# Redesigning a nanobody against an AbrB family regulator

The surface this nanobody covered on its target, an AbrB family transcriptional regulator from Syntrophoarchaeum, included strands bearing lysines and an isoleucine, the start of a helix, and a loop mixing acidic and hydrophobic side chains.

Target sequence: MIEINRVITKKILEGGKITIPKDIIVRFNIKPNDKLKCETKGHTFIKPVIANNRITIPIEIREILKLKKGDRTDITIISKIEDFDVNLAGLMRSEKKGRKKNKQL

Starting nanobody: EVQLVESGGGLVQAGGSLGLSCSASGLTDGSLLMGWYRQAPGKQREFVARIGWNDRTEYADTVKGRFTISRDNAKNTVYLQMNSLKPEDTAVYYCSSLSYTLREYWGQGTLVTVSS

Predicted complex (target, then binder):
């Protein structure tokens, strides 16, 4: 896992996609299919980098936040995830003990 | 509403094979990880296998070489092919999923009984 911790403000494109700034791509050596842990307005997600240095905000988050194409939103790029950094049972136990669901970790 | 439904459990003789499947519904974004866990009577639930976004797989040592996990992303379905089954593989097998929003979901389980 490589920490990034950068806040960006981006316009939401068709399909819920946002473009990751080139300076972040270069600085952190982000490549296609790398997984990024991100957060927007208290909702955390992990998604792969796809074509044109883009990442997709999950449909579930976009529906909750009422985000649509053309909206601008703040995204925190938290880290680059490598291998199986996330464990199903471990993650659930950690969230249960340490955080409420609608809060940033 | 997210639902995980396991199928394929049953009774099989030692040395035999059995295929399990798990269909996930309500995951509009799909799953980051899907996996299988099992729980034998009187024992703690234990990890069996998981498969991630890039089809990378991980297995418990006790099943390596005998079990194969695979998935069909178009169907949001994960499979567990179990070969060379042993009586100690007898357990309730649970499907699990970690969503892209880091929520964990579990199926109700399917019983696999391996007789000697």
């Amino acid at each position: 896992m490589i920490e990034i911790n950068r806040v960006i403000t981006k316009k939401i494109l068709e399909g819920g996609k946002i473009t990751i700034p080139k300076d972040i791509i270069v600085r952190f050596n982000i490549k296609p299919n790398d997984k990024l842990k991100c957060e927007t307005k208290g909702h955390t997600f992990i998604k792969p980098v796809i074509a044109n240095n883009r990442i997709t905000i999950p449909i579930e988050i976009r529906e909750i936040l009422k985000l649509k194409k053309g909206d601008r939103t703040d995204i925190t790029i938290i880290s680059k995830i490598e291998d199986f950094d996330v464990n199903l049972a471990g993650l659930m136990r950690s969230e249960k003990k340490g955080r409420k669901k609608n809060k940033q970790l | 509403e997210v639902q995980l439904v396991e199928s394929g459990g049953g009774l099989v003789q030692a040395g035999g094979s059995l295929g399990l499947s798990c269909s996930a519904s309500g995951l509009t974004d799909g799953s980051l990880l899907m996996g299988w866990y099992r729980q034998a009577p009187g024992k703690q639930r234990e990890f069996v296998a998981r498969i991630g976004w890039n089809d990378r797989t991980e297995y418990a040592d006790t099943v390596k070489g005998r079990f194969t996990i695979s998935r069909d992303n178009a169907k949001n379905t994960v499979y567990l092919q179990m070969n060379s089954l042993k009586p100690e593989d007898t357990a309730v097998y649970y499907c699990s999923s970690l969503s892209y929003t880091l929520r964990e979901y579990w199926g109700q389980g399917t019983l696999v009984t391996v007789s000697s």

Every structure and outcome here was computed, and none comes from an assay. Residues are numbered sequentially along each chain, not by an antibody scheme. Each mutant was built on the current lead and compared with it.

## T28I, W53E and T57V

The binder's Thr28, in CDR1, grazed target Ile59. In CDR2, Trp53 lay against target Lys35 and Pro48, while Thr57 brushed Phe84.

Predicted binding improved, and this mutant became the current lead. Ile28 rested on Ile59 and Glu60, Glu53 kept the tryptophan's partners, and Val57 made no lasting contact. Extra hydrophobic contact at the helix and an acid near Lys35 may both have helped.

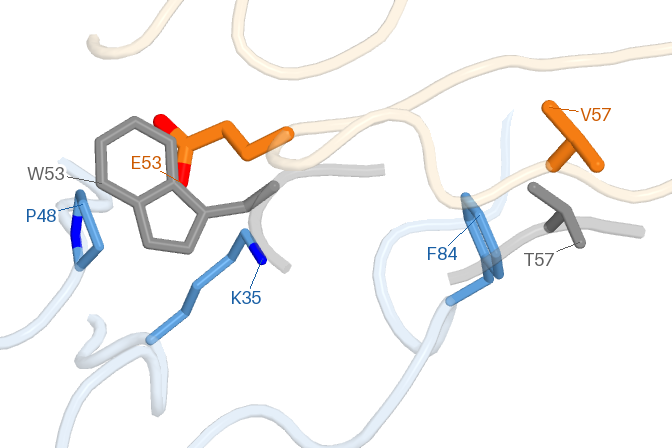
W53E and T57V beside target Lys35, Pro48 and Phe84, with old side chains gray, new ones orange and target residues blue. Each close-up shows one of several predicted models, with close polar atoms joined by dashes; some don't hold up in repeat predictions, and the text doesn't count them.

## D29V

Asp29, in CDR1, sat against target Pro58 and Ile59 and hydrogen-bonded to the backbone of Ile59 and Glu60, despite Glu60's nearby negative charge.

Computed binding fell sharply, leaving no reliable binding mode. Aspartate can accept hydrogen bonds from exposed backbone amides at a helix's start, and valine's inability to do so probably explains the loss.

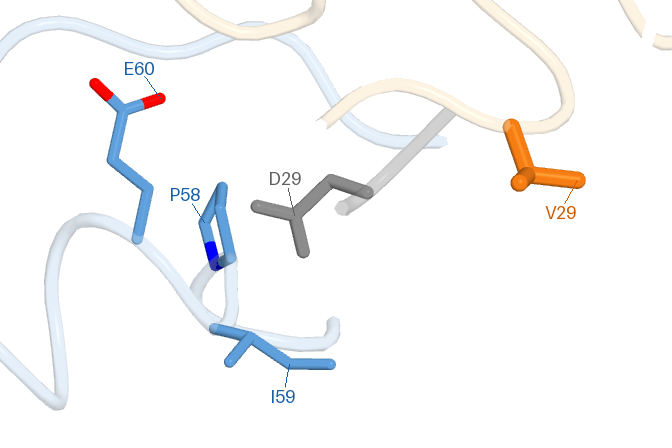
D29V overlaid on the lead's pose, with target Pro58, Ile59 and Glu60.

## Y100F, L102G and R103K

In CDR3, Tyr100 made a backbone hydrogen bond with target Ile46 and leaned on Lys47. Leu102 touched Ile46 and bonded to target Leu105, backbone to backbone. Arg103 formed a salt bridge with Glu60.

These swaps were predicted to destabilize the complex severely, and its arrangement became uncertain. Glycine, the most drastic change, may have removed hydrophobic contact and loosened the loop.

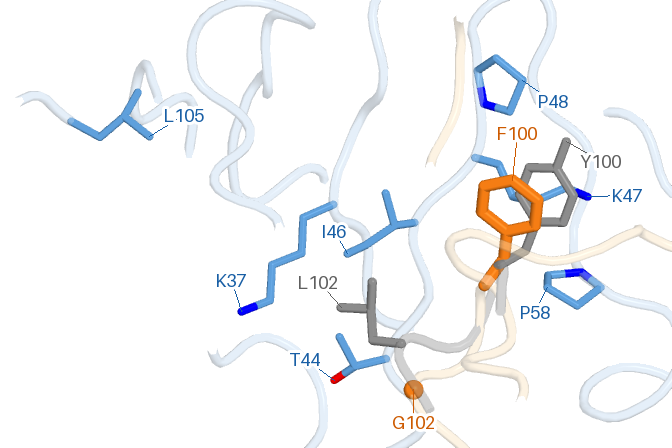
Y100F and L102G near target Ile46, Lys47 and Leu105.

## L32T and N54R

CDR1's Leu32 lay against target Lys35 and Ile46, and CDR2's Asn54 skimmed target Asn33.

The mutant was a far poorer predicted binder and could not be placed with confidence. Threonine may have covered Ile46 poorly, or arginine may have been repelled by the lysine-bearing strands.

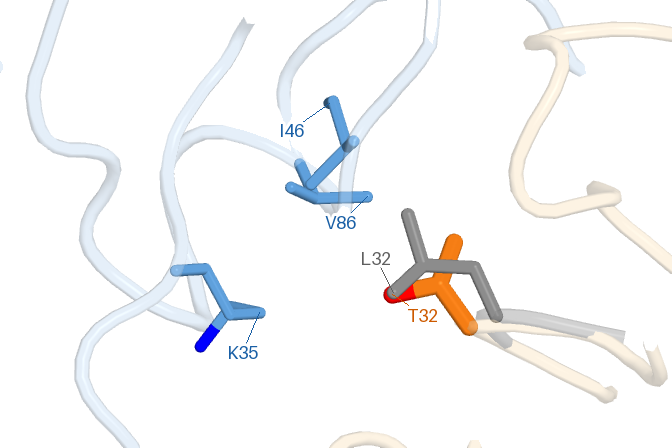
L32T with target Lys35, Ile46 and Val86.

## D29Y, L32I and L98E

Binder Asp29 held the helix backbone, Leu32 met target Lys35 and Ile46, and CDR3's Leu98 touched target Leu105.

Predicted binding was greatly reduced, with no dependable pose. Losing Asp29's hydrogen bonds could have been enough, though a charge at hydrophobic position 98 may have added to the cost.

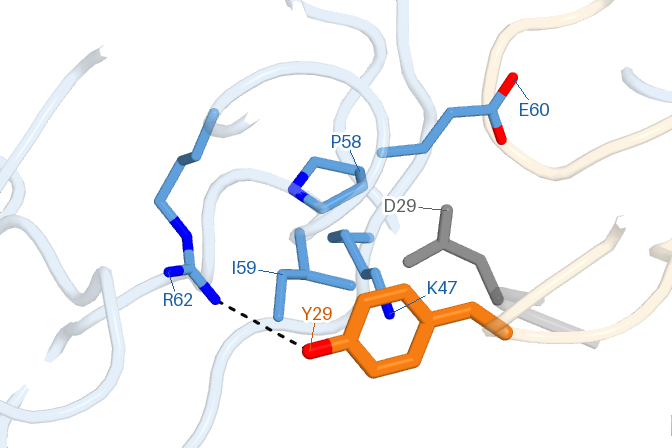
D29Y beside target Pro58, Ile59 and Glu60.

## L32A, L33F and R103T

Next to Leu32 and its strand contacts, binder Leu33 rested on target Phe84 and Leu88. Arg103 paired with Glu60.

Computed binding went down steeply. The nanobody shifted: Ala32 only grazed Phe84 and Leu88, Phe33 met Leu88, Ala89 and Met92, Thr103 touched target Asn102, and Ile28 left Glu60. The new contacts apparently could not replace the lost strand contacts and salt bridge.

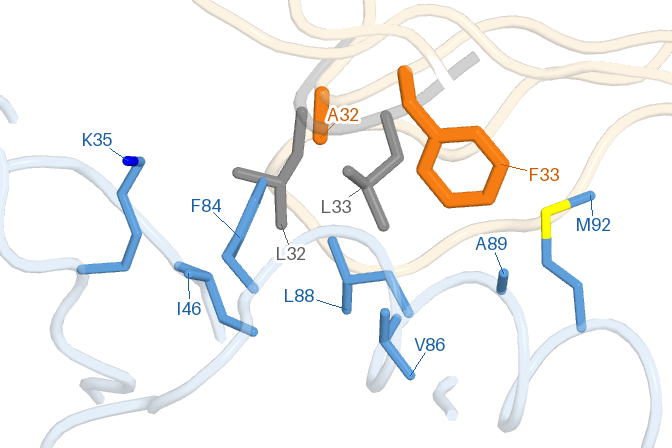
L33F and L32A among target Lys35, Ile46, Phe84, Leu88 and Met92.

## L33W, R50Q and R103E

Binder Leu33 and CDR2's Arg50 both touched target Phe84, with Leu33 also reaching Leu88 and Arg50 hydrogen-bonding to Asn87. Arg103 bridged to Glu60.

The combination was predicted to diminish binding drastically, and no trustworthy complex emerged. Glu103 would face a like charge, and tryptophan may have crowded the target's loop.

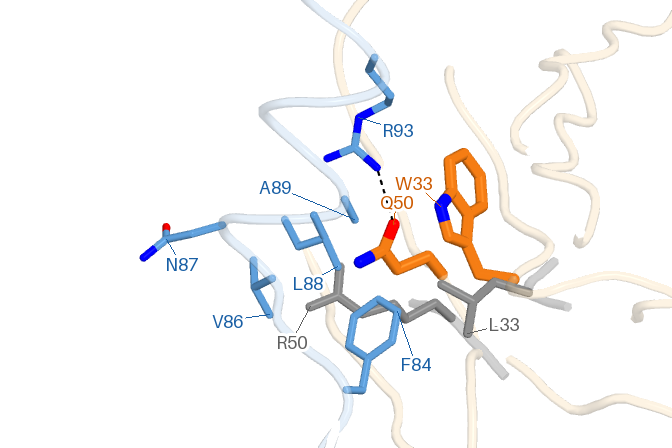
L33W and R50Q near target Phe84, Asn87 and Leu88.

## I28F

The binder's Ile28 sat on target Ile59 and Glu60.

Predicted binding was reduced. Phe28 made only glancing contact with Ile59, and binder Glu53 lost Pro48. A broad ring seemingly fitted the helix less well than a compact, branched side chain.

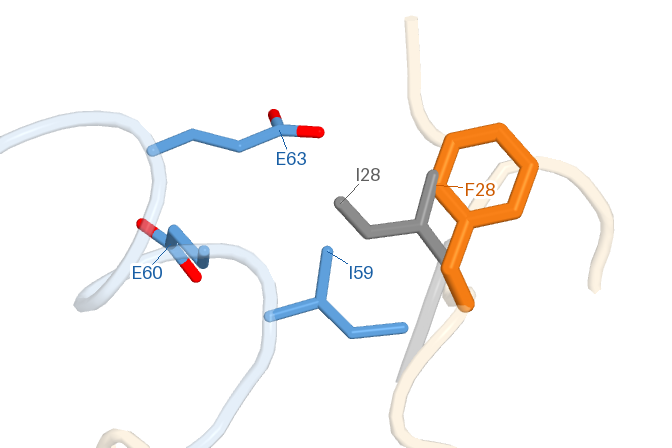
I28F with target Ile59, Glu60 and Glu63.

## Y105A

Binder Tyr105, in CDR3, leaned against target Asn102.

Computed binding was essentially unchanged, and the lead kept its tyrosine. Alanine hardly reached Asn102, suggesting that this contact contributed little.

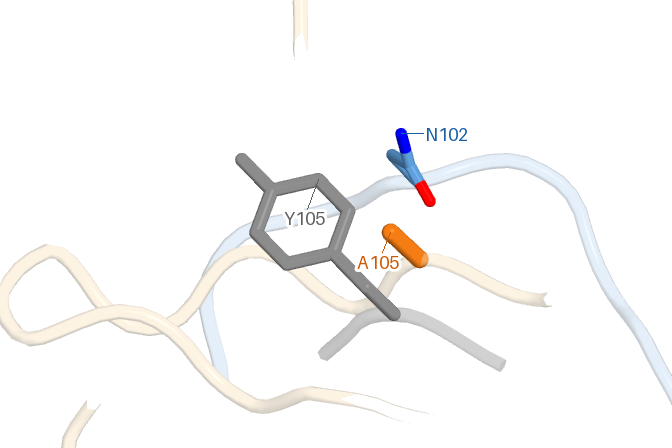
Y105A beside target Asn102.

## M34D

Met34, in CDR1, had no consistent contact with the target.

The swap was predicted to destabilize the complex. Asp34 brushed target Leu88, the pose moved, and binder Ile28 and Leu32 lost Glu60 and Lys35, respectively. This position usually points into a nanobody's core, where a charge could have disturbed CDR1's support.

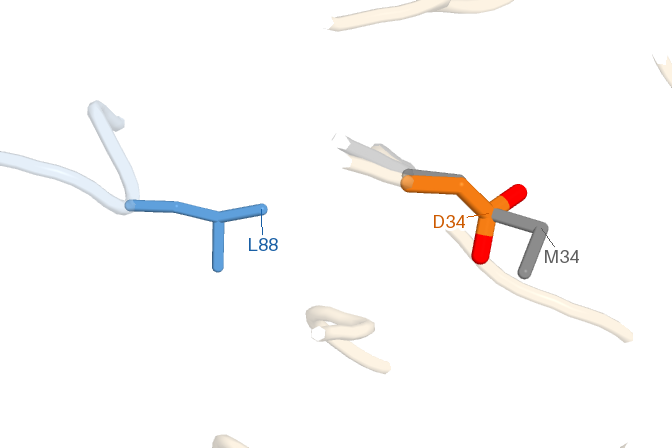
M34D near target Leu88.

## D29Y, L33V and E53Q

Binder Asp29 gripped the helix backbone, Leu33 touched target Phe84 and Leu88, and Glu53 lay against Lys35 and Pro48.

Computed binding plunged, and the docking was unreliable. As in the earlier Tyr29 mutant, the missing aspartate was a likely cause, although the accompanying swaps could have contributed.

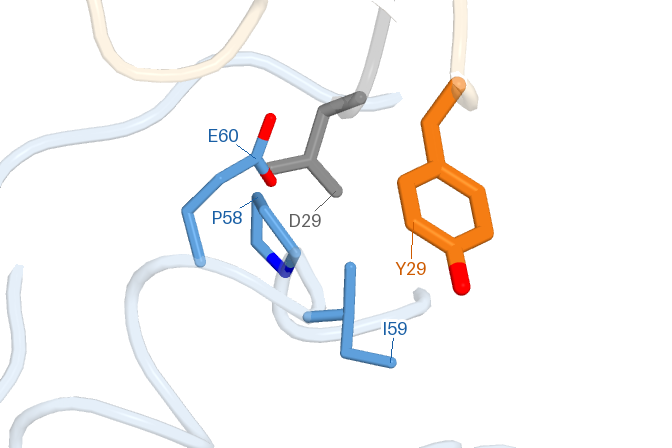
D29Y with target Pro58, Ile59 and Glu60.

## D29T and L33I

These swaps replaced the binder's Asp29, bonded to the backbone of target Ile59 and Glu60, and Leu33, seated on Phe84 and Leu88.

The result was a much poorer predicted binder. In a shifted pose, Thr29 merely skimmed Ile59 and Glu60, while Ile33 met Phe84, Leu88 and Met92, and Leu32 gained Phe84. Although polar, threonine did not reproduce aspartate's hydrogen bonds, which probably mattered most.

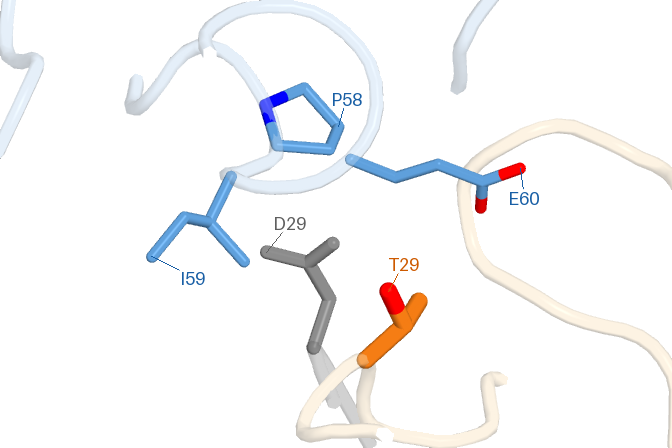
D29T beside target Pro58, Ile59 and Glu60.

## L33I and R103K

Binder Leu33 contacted target Phe84 and Leu88, and Arg103 formed the salt bridge with Glu60.

Computed binding went up, making this the current lead. Ile33 kept Phe84 but released Leu88, and Lys103 preserved the bridge. As the pose adjusted, binder Thr101 gained contact with Glu60 and Tyr37 lost Met92.

A better seat against the helix may explain the gain, but neither swap can be credited alone. Both had appeared in much poorer predicted binders, pointing to their companions there as the likelier problem.

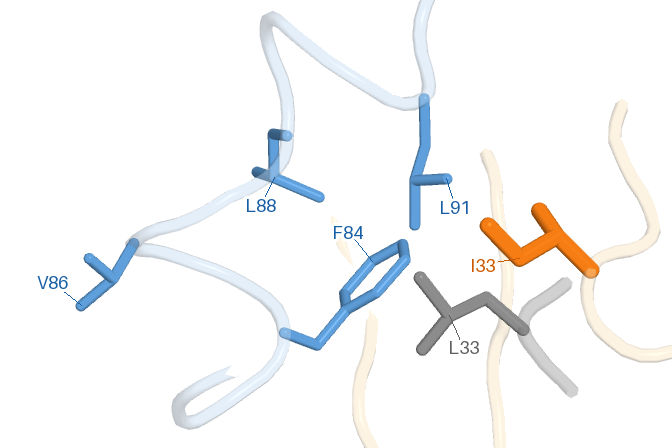
L33I with target Phe84, Val86, Leu88 and Leu91.

## L32F

The binder's Leu32 lay against target Lys35 and Ile46.

Phenylalanine was predicted to boost binding and was carried forward. It kept both partners and also reached Asp83, so the larger ring probably filled space between the strands and the loop. The gain came despite like charges drawing close: binder Glu53 to Asp83, and binder Arg56 to Lys35.

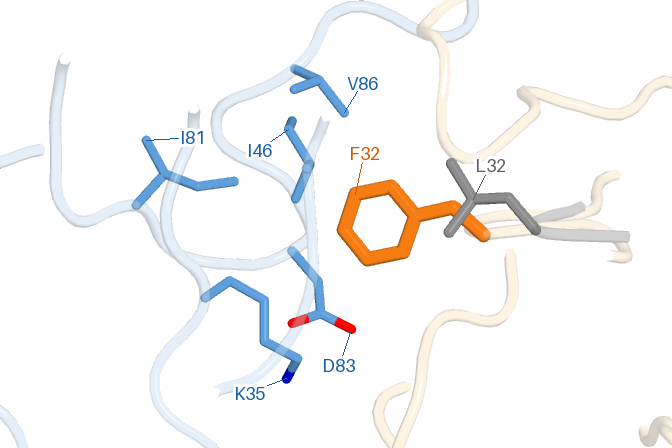
L32F among target Lys35, Ile46, Ile81 and Asp83.

## I28V

Binder Ile28 still rested on target Ile59 and Glu60.

Predicted binding stayed about level, so the lead retained isoleucine. Valine held both contacts, suggesting that the extra carbon was dispensable.

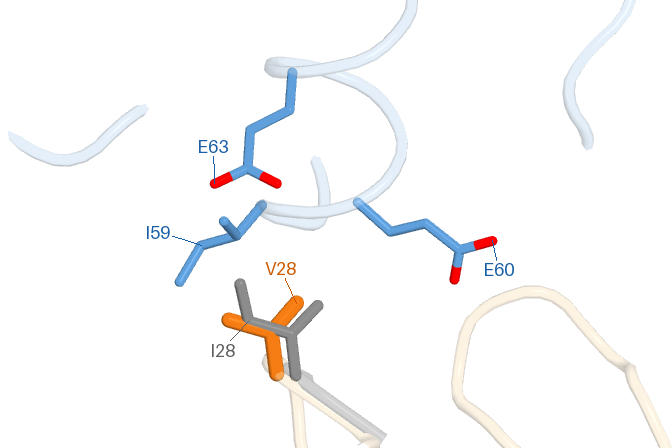
I28V with target Ile59, Glu60 and Glu63.

## G52D

Gly52, in CDR2, lightly touched target Asp83 and Phe84.

This mutant was a poorer predicted binder. Asp52 pressed against Phe84, but the pose moved, separating Asp83 from binder Phe32 and breaking its backbone hydrogen bond with Glu53. Added bulk or negative charge probably kept the acidic loop from approaching closely.

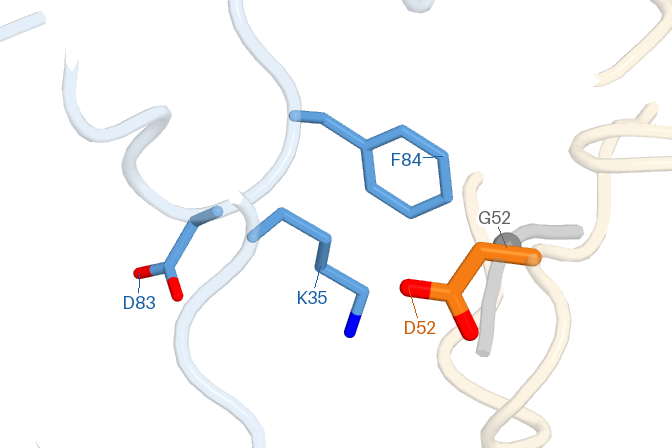
G52D near target Lys35, Asp83 and Phe84.

## R56W, S97L and Y100E

CDR2's Arg56, though near target Lys35, formed salt bridges with Glu82 and Asp83 and lay against Asp83 and Phe84. In CDR3, Ser97 had no stable target contact, while Tyr100 engaged Lys47 and the Ile46 backbone.

Predicted binding dropped heavily, with no credible placement. Losing the salt bridges is a plausible cause, though the CDR3 swaps may also have distorted that loop.

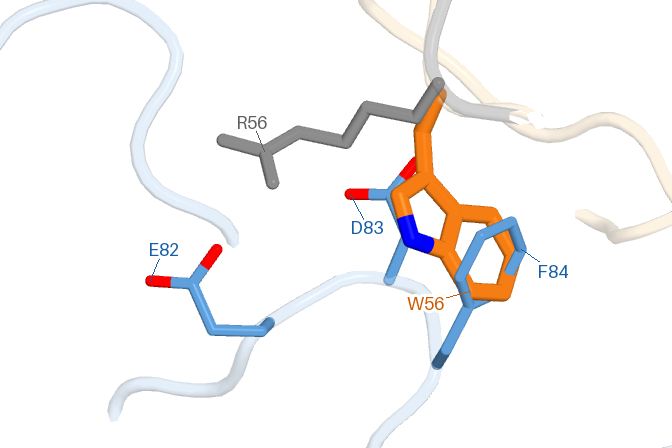
R56W overlaid on the lead's pose, with target Glu82, Asp83 and Phe84.

## What this target wants from a binder

The best design carried T28I, L32F, L33I, W53E, T57V and R103K. It was a far better predicted binder than the start, with a confidently modelled interface.

Final nanobody: EVQLVESGGGLVQAGGSLGLSCSASGLIDGSFIMGWYRQAPGKQREFVARIGENDRVEYADTVKGRFTISRDNAKNTVYLQMNSLKPEDTAVYYCSSLSYTLKEYWGQGTLVTVSS

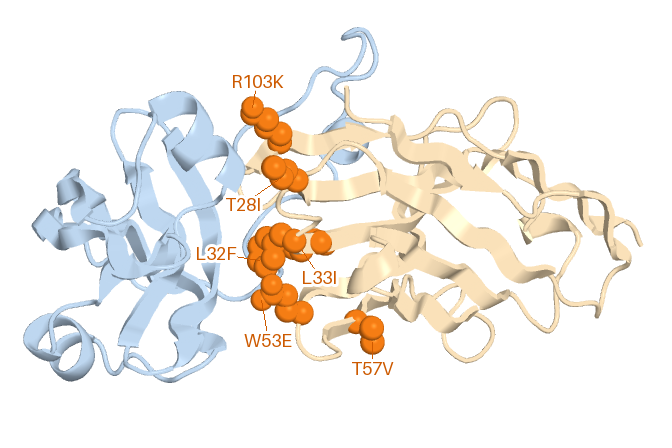
The whole final complex, with the target pale blue, the binder pale orange and side chains that differ from the start as orange spheres.

At the target's helix, the predictions favored binder Asp29 for its hydrogen bonds to the backbone, isoleucine or valine at 28, and a positive residue at 103 facing Glu60, which Thr101 also hydrogen-bonded. Along the strands, they favored phenylalanine at 32, with binder Tyr100 and Leu102 holding Ile46 and Glu53 forming a salt bridge to Lys35. At the target's loop, the favored design offered Ile33 to Phe84, Leu98 to Val86 and Leu88, and Arg56 to Glu82 and Asp83, with glycine at 52 leaving room.

The predictions argued against valine at 29, phenylalanine at 28, and aspartate at 34 or 52. With less certainty, because the swaps came in groups, they also disfavored other replacements for Asp29, small residues at 32, aromatics at 33, glycine at 102, and removing the positive charge at 56 or 103.